# Recognition of a Cupriavidus PAAR domain protein by a nanobody

Target, a PAAR domain-containing protein from Cupriavidus: MKSPIRLGDALEYGGQVTSASPTMKFMSRPLARKGDSALCARHGSTTIAEGNGAFPDQDGRPVAMHHHRCACGCRLISSLQNVHIA

Starting nanobody, numbered sequentially along the chain: QVQLVESGGGLVQAGGSLRLSCAASRSDVSIYYMGWYRQAPGKQRELVADILGDILIGYADSVKGRFTIARDNAKNTAYLQMNSLKPEDTAVYYCNAIPTAHPEDDLWGQGTQVTVSS

Predicted structure:
């Protein structure tokens, strides 16, 4: 499993994730889901377009993972490098 | 409703070990997130380790390789095995849990003191 995306994580050409789960966190930062907002340095305001359907948050929205794409086509970059799978 | 009870704190010499437990008062309530935090005097509370469902485990850089988090889902209990303890690990350790059904109503324990003497 790739690392999850959290609030503030980067896009591949610059920018950051700007919204995330109001309740779900990991390593002290909220988890980002399909449909959350991002600001892309190349394309401006966009949304996260992909998520892992096997990893929903508590309202059923799939958690976004490393290299999932935004609607603008740019990839998300997780700040978590060494995640242990339970 | 559901309460968290921490145990296992105490006084230990540097290099020693302690095992903290955080038990939910009911084992029939689904808990999705469990985490250990600590707060030393004059410092802000910081994450030590957390576990999200049966999916992800994380550690703060300051404890990697020395501390291990685990949980027993049948008992709704999280454990923190603390090895190679250092004086800078001295703090009150708090357990945090987020129930599946009511995630906006997360739970905190009252804390357990860990003191590491040199």
């Amino acid at each position: 499993m790739k690392s999850p995306i959290r609030l503030g994580d980067a896009l591949e050409y610059g920018g950051q994730v700007t919204s995330a789960s109001p309740t779900m966190k990991f390593m002290s930062r909220p988890l980002a889901r399909k449909g959350d907002s991002a600001l892309c340095a190349r394309h401006g305001s966009t949304t996260i377009a992909e998520g892992n359907g096997a990893f929903p948050d508590q309202d059923g929205r799939p958690v976004a993972m490393h290299h999932h794409r935004c609607a603008c086509g740019c990839r998300l970059i997780s700040s978590l490098q060494n995640v242990h799978i339970a | 409703q559901v309460q968290l009870v921490e145990s296992g704190g105490g006084l230990v010499q540097a290099g020693g070990s302690l095992r903290l437990s955080c038990a939910a008062s009911r084992s029939d309530v689904s808990i999705y997130y469990m985490g250990w935090y600590r707060q030393a005097p004059g410092k802000q509370r910081e994450l030590v380790a957390d576990i999200l469902g049966d999916i992800l485990i994380g550690y703060a850089d300051s404890v990697k390789g020395r501390f291990t988090i685990a949980r027993d889902n049948a008992k709704n209990t999280a454990y923190l095995q603390m090895n190679s303890l250092k004086p800078e690990d001295t703090a009150v350790y708090y357990c945090n849990a987020i129930p599946t059904a009511h995630p906006e109503d997360d739970l905190w324990g009252q804390g357990t003191q860990v003191t590491v003497s040199s």

The site lay in loops of the target, chiefly Pro22 to Ser28, Ala54 to Gln58 and the C-terminal Asn82 to Ala86, with Met1 and Pro4 alongside. The nanobody's CDR2 covered target Phe26, Met27 and Phe55 and paired its backbone with His84 and Ala86. CDR1, CDR3 and framework Tyr37 met target Thr23 to Lys25 and Gln58. All structures and effects on binding described here were computed, not measured.

Mutations were made in the nanobody, and each variant was compared with the reference, the best design up to that point.

1. Variant N96W/P103H gave a large loss in predicted affinity. In the reference, CDR3 Asn96 hydrogen-bonded to target Lys25, and Pro103 lay against target Thr23 and Gln58. The variant could not be placed reliably on the target. Tryptophan lacks the amide oxygen that can accept a bond from lysine, and histidine lacks proline's backbone restraint, so either change could have been responsible.

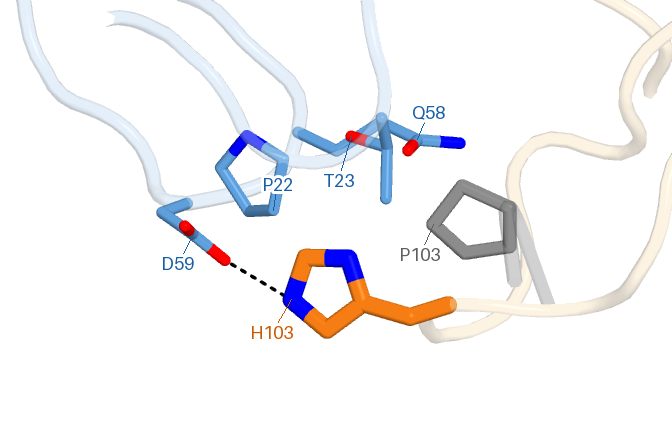
P103H is shown near target Thr23 and Gln58, with the old side chain in gray, the new one in orange and target residues in blue. Dashes in these pictures mark polar contacts in a single prediction; the text counts only contacts that most of the models share.

2. The predicted effect of D50S/I51M on binding was strongly detrimental. CDR2 Asp50 had rested on target Phe26 and Met27 and hydrogen-bonded to the Met27 backbone, whereas Ile51 only grazed target Ala86. No dependable binding mode emerged. Serine may have been too short to reach the backbone, though the methionine's part was not separated.

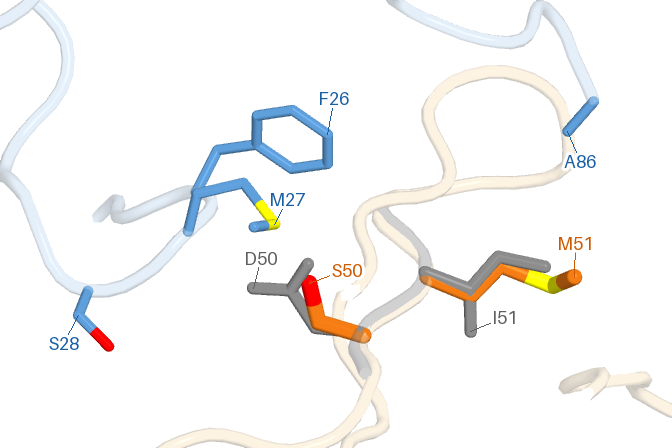
D50S/I51M is overlaid on the earlier design's pose, near target Phe26, Met27 and Ala86.

3. With I55F/G58S in place, modelled binding was far weaker than for the reference. CDR2 Ile55 had contacted target Met1 and Phe55 while bonding backbone to backbone with Ala86, and Gly58 had lightly touched target Phe26 and Met27. The variant's orientation was uncertain. Both mutations added bulk, but the contacts did not establish the cause.

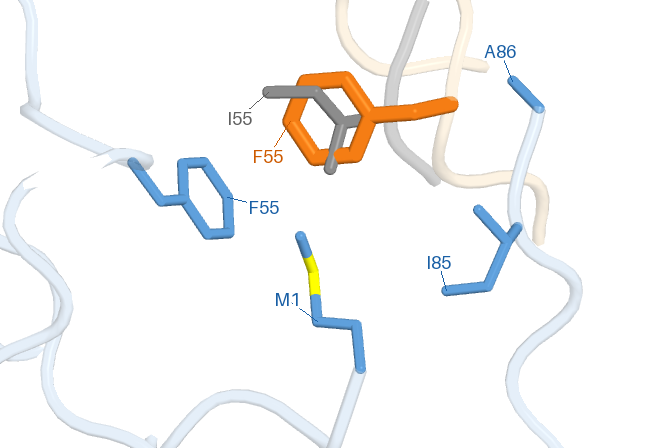
I55F is overlaid on the earlier design's pose, beside target Met1, Phe55 and Ala86.

4. When G58D/Y59R was introduced, binding was expected to be much poorer. These CDR2 residues had made only glancing contact, Gly58 with target Phe26 and Met27, and Tyr59 with Met27. No convincing complex was obtained. New charges beside a nonpolar patch may have been costly, but such faint original contacts explained little.

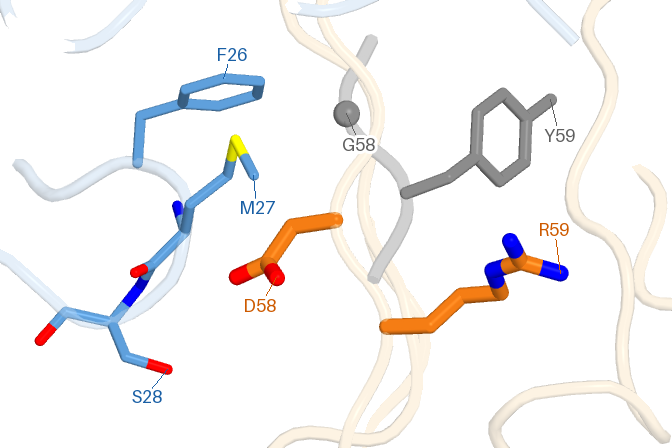
G58D/Y59R is shown near target Phe26, Met27 and Ser28.

5. The modelled interaction between the target and the Y32L/L52G variant was essentially unaffected. In CDR1, Leu32 kept the tyrosine's contacts with target Met24 and Gln58 and added Asp57. In CDR2, glycine gave up most of Leu52's packing against target Met24, Phe26 and Phe55.

Elsewhere, nanobody Tyr37 and Asn96 lost their bonds to target Lys25, and Asp50 lost its packing against Met27. In exchange, Asp50 bonded to the target's Ser28 backbone, Leu56 reached Leu31 and Ile98 reached Thr23. Gains and losses apparently balanced, and the starting design remained the reference.

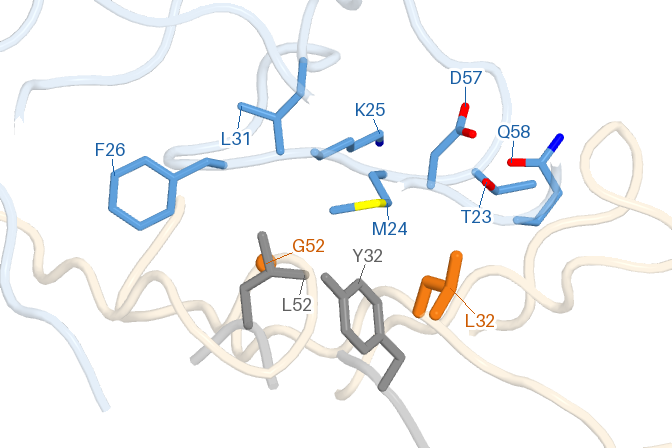
Y32L/L52G is shown with target Met24, Phe26, Asp57 and Gln58.

6. Variant G53R/D106E gave a gain in predicted affinity. Neither original residue had touched the target consistently. Arg53 in CDR2 now lay against target Phe55 and hydrogen-bonded to the Pro56 backbone, although nanobody Ile55 lost its contact with Phe55. Glu106 in CDR3 formed a salt bridge with target Lys25.

Arginine suits such a spot because its long chain can cover a ring while its tip donates to a carbonyl. Glutamate's extra methylene probably brought its charge within reach of the lysine. Both mutations were carried forward, their separate contributions unknown.

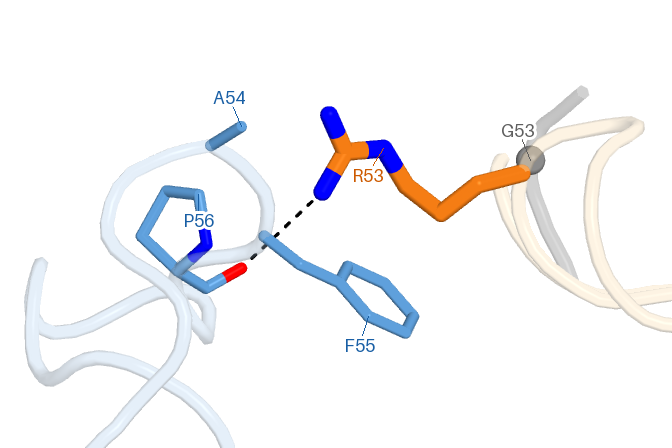
G53R is shown beside target Ala54, Phe55 and Pro56.

7. The computed effect of Y32N/D50M on binding was severely detrimental. In the new reference, Tyr32 contacted target Met24 and Gln58 and hydrogen-bonded to Gln58 and the Thr23 backbone. The variant had no well-defined position on the target. Asparagine offered less reach and surface than tyrosine, and methionine could not be expected to reproduce Asp50's polar bond to the target's Met27 backbone.

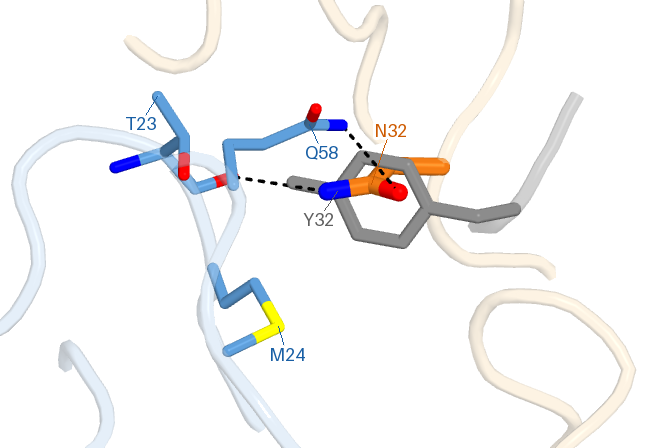
Y32N is shown near target Thr23, Met24 and Gln58.

8. With Y32T/E104Y in place, predicted binding was stronger than for the reference. Thr32 surrendered the tyrosine's hydrogen bonds and only brushed target Met24 and Gln58. In CDR3, Glu104 had made no lasting contact, but Tyr104 packed against target Pro22 and Thr23. Aromatic rings pack well on proline, and this new contact plausibly outweighed the losses at position 32, which evidently did not require tyrosine. The variant became the reference.

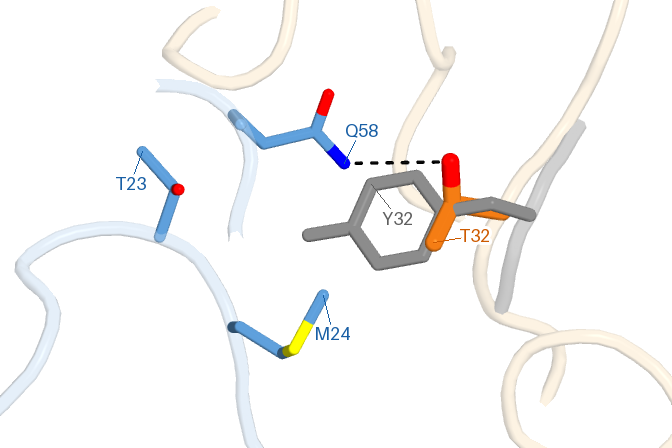
Y32T is shown with target Thr23, Met24 and Gln58.

9. When T32P/T100P was introduced, binding was expected to be poorer. Pro32 no longer brushed target Met24, and both prolines, like the threonines before them, merely grazed Gln58. The clearer losses were indirect: nanobody Pro103 left target Gln58, and Tyr104 left Thr23. The added backbone constraints may have shifted CDR3.

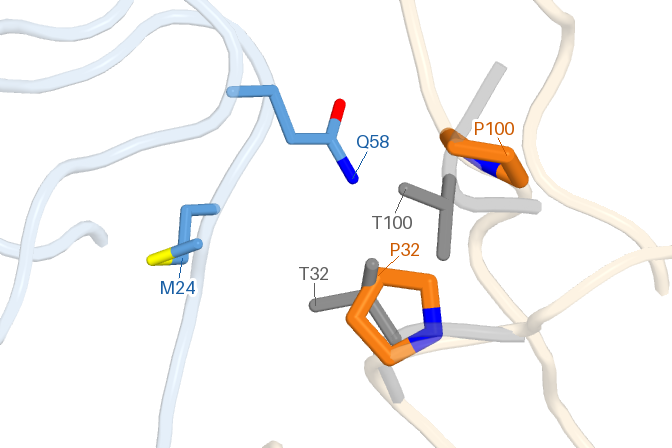
T32P/T100P is shown near target Met24 and Gln58.

10. The modelled interaction between the target and the D50L/P103L variant suffered greatly, and no reliable arrangement was found. Leucine resembles aspartate in shape but has no side-chain group to bond with the target's Met27 backbone. The other mutation removed the proline ring that had rested on target Thr23 and Gln58. Both positions had been altered in earlier large losses, so neither could be singled out.

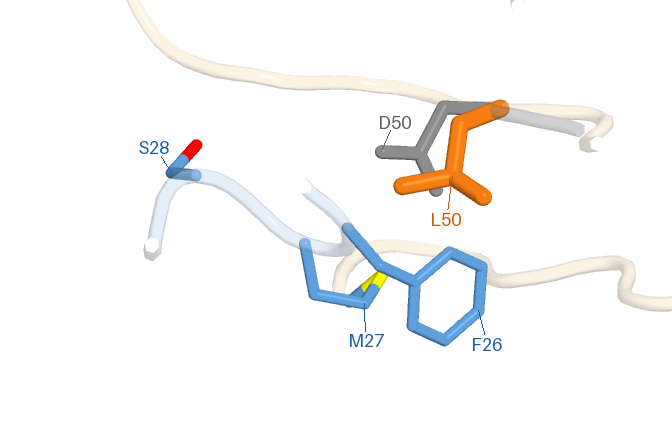
D50L is overlaid on the earlier design's pose, near target Phe26, Met27 and Ser28.

11. Variant L56I/I57S left predicted affinity about level. In CDR2, Ile56 kept the leucine's contacts with target Met1, Pro4 and Phe26, and traded Phe55 for Val83 and Ile85. Ser57 retained the main-chain bond to target His84, which requires no particular side chain. Nanobody Tyr59 and Lys64 gained hydrogen bonds to target Asn82, but with no net advantage the reference was kept.

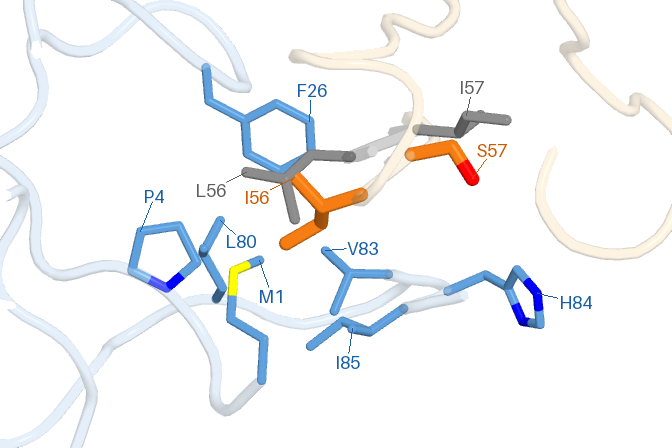
L56I/I57S is shown among target Met1, Pro4, Phe26, Val83, His84 and Ile85.

12. The predicted effect of D50T/I57L on binding was strongly detrimental, and the variant could not be positioned with confidence. Leucine should have been able to preserve Ile57's main-chain bond to target His84, as serine had. Suspicion therefore fell more on Thr50, which is shorter than aspartate and may not have reached the target's Met27 backbone.

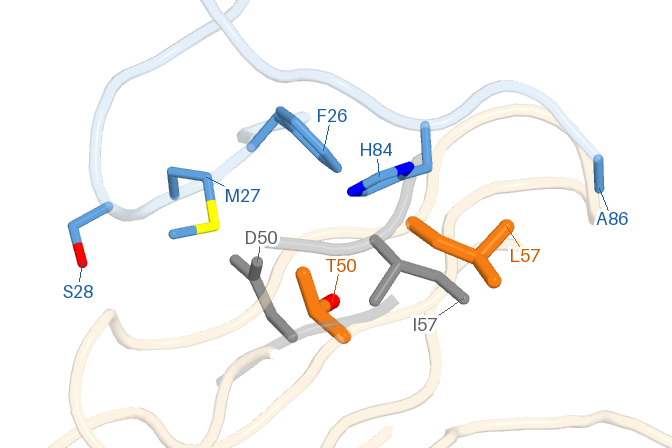
D50T/I57L is shown near target Phe26, Met27 and His84.

13. With I55L/G58D in place, modelled binding was weaker than for the reference. Leu55 kept the backbone bond to target Ala86 but lost isoleucine's contacts with Met1 and Phe55, suggesting that side-chain shape mattered as well as hydrophobicity. Asp58 pressed against target Phe26 and Met27, poor partners for a carboxylate. A defined complex persisted, so G58D did not always abolish one.

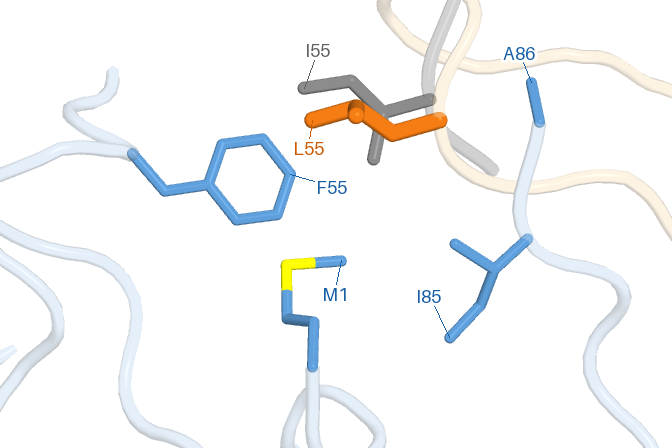
I55L is shown beside target Met1, Phe55 and Ala86.

14. When D50R/Y104W was introduced, binding was expected to be far poorer. Arginine put a long cation where Asp50 had fitted against target Phe26 and Met27, and tryptophan enlarged the ring that had covered target Pro22 and Thr23. No trustworthy complex resulted. This matched the other replacements of Asp50 and left the effect of tryptophan unclear.

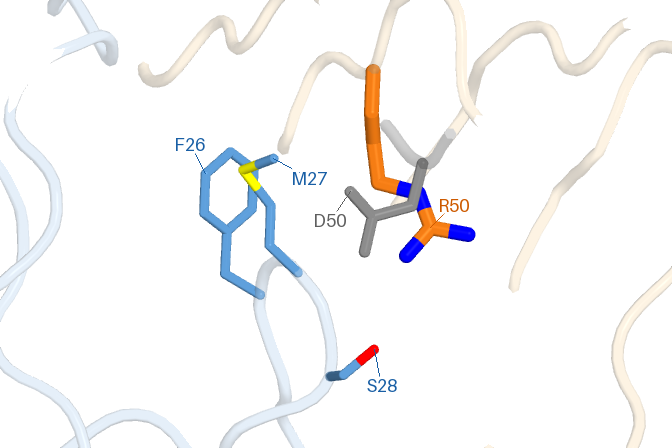
D50R is shown near target Phe26, Met27 and Ser28.

15. The modelled interaction between the target and the D50N/I55S variant suffered. Asn50 kept the bond to the target's Met27 backbone and the contact with Phe26, but lost its packing against Met27. Ser55 held the backbone bond to target Ala86 while losing Met1 and Phe55. Nanobody Tyr37 and Asn96 also released target Lys25.

Unlike the earlier replacements at position 50, asparagine left a defined complex. This suggested that a polar group with aspartate's shape and reach helped to seat the nanobody.

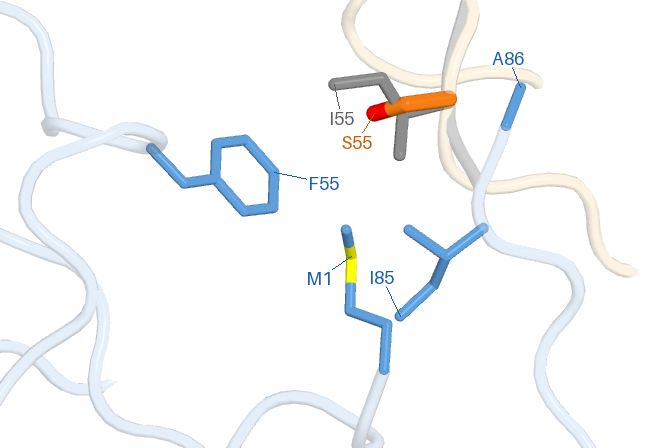
I55S is shown beside target Met1, Phe55 and Ala86.

16. Variant I57F/T100D gave a gain in predicted affinity. Phe57 preserved the main-chain bond to target His84 and added packing against that residue, a reasonable partner for an aromatic ring. Asp100, like the threonine, only skimmed target Gln58. The contacts pointed to Phe57 without isolating it, and both mutations entered the reference.

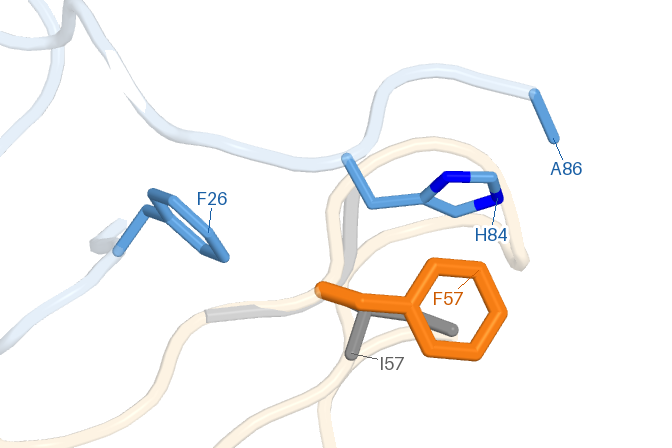
I57F is shown with target Phe26, His84 and Ala86.

17. The computed effect of F57I/P103T on binding was detrimental. Ile57 kept the backbone bond and, in this model, still packed against target His84. Thr103 lost proline's contacts with target Thr23 and Gln58, and neighboring Tyr104 came away from Pro22 and Thr23. Pro103 may thus have held the loop in a shape that presented the tyrosine, although the loss of Phe57 could also have contributed.

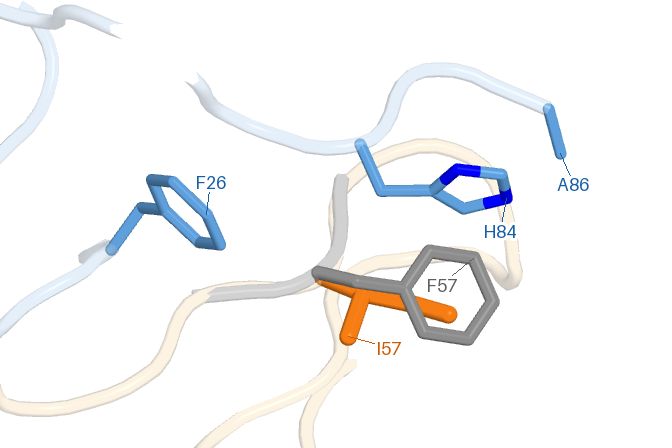
F57I is shown with target Phe26, His84 and Ala86.

18. With L56I/F57I in place, predicted binding was weaker than for the reference. Ile56 retained contacts with target Met1, Pro4, Phe26 and Phe55 but lost Ile85. Ile57 kept the backbone bond to target His84 without packing against it. Since L56I had been tolerated alongside I57S, removal of the phenylalanine was the likelier cause.

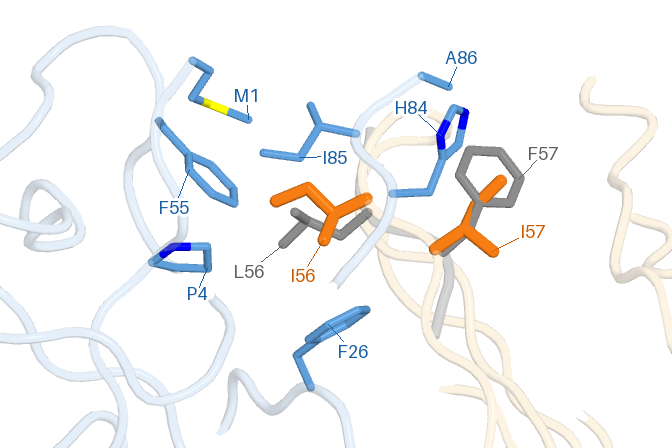
L56I/F57I is shown among target Met1, Pro4, Phe26, Phe55, His84 and Ile85.

The best design overall was variant 16, which carried Y32T/G53R/I57F/T100D/E104Y/D106E. Its modelled interface was well defined, and its predicted binding was far stronger than that of the starting nanobody.

Final nanobody: QVQLVESGGGLVQAGGSLRLSCAASRSDVSITYMGWYRQAPGKQRELVADILRDILFGYADSVKGRFTIARDNAKNTAYLQMNSLKPEDTAVYYCNAIPDAHPYDELWGQGTQVTVSS

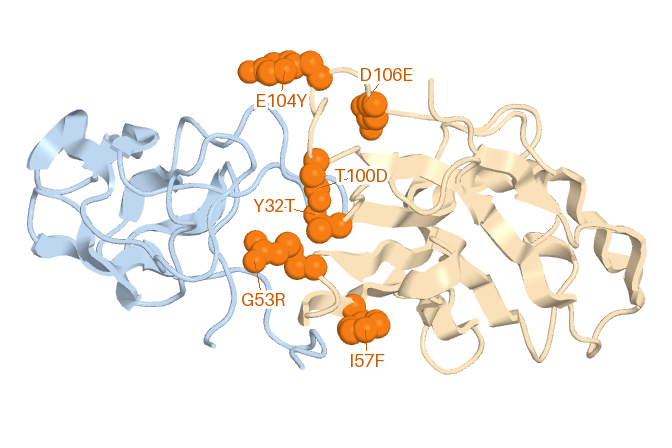
The final complex is shown with the target in pale blue, the nanobody in pale orange and the side chains that differ from the start as orange spheres.

The predictions favored a largely nonpolar CDR2 surface anchored by bonds to the target's backbone. Nanobody Asp50 bonded to target Met27, and the main chain at positions 55 and 57 paired with target Ala86 and His84. Nanobody Leu47, Leu52, Ile55 and Leu56 covered the hydrophobic patch around target Met1, Pro4, Phe26, Met27 and Phe55.

Around this core, the predictions favored arginine at 53 for target Phe55 and Pro56, an aromatic ring at 57 for His84, and proline and tyrosine at 103 and 104 for Pro22 and Thr23. Target Lys25 was met by packing from Tyr33 and Ile98, hydrogen bonds from Tyr37 and Asn96, and an acid with glutamate's reach at 106. Position 32 could be small.

The predictions argued against replacing Asp50, Ile55, Gly58 or Pro103, and against adding prolines at 32 and 100 together. Because every variant carried paired mutations, these preferences remained inferences about the individual positions.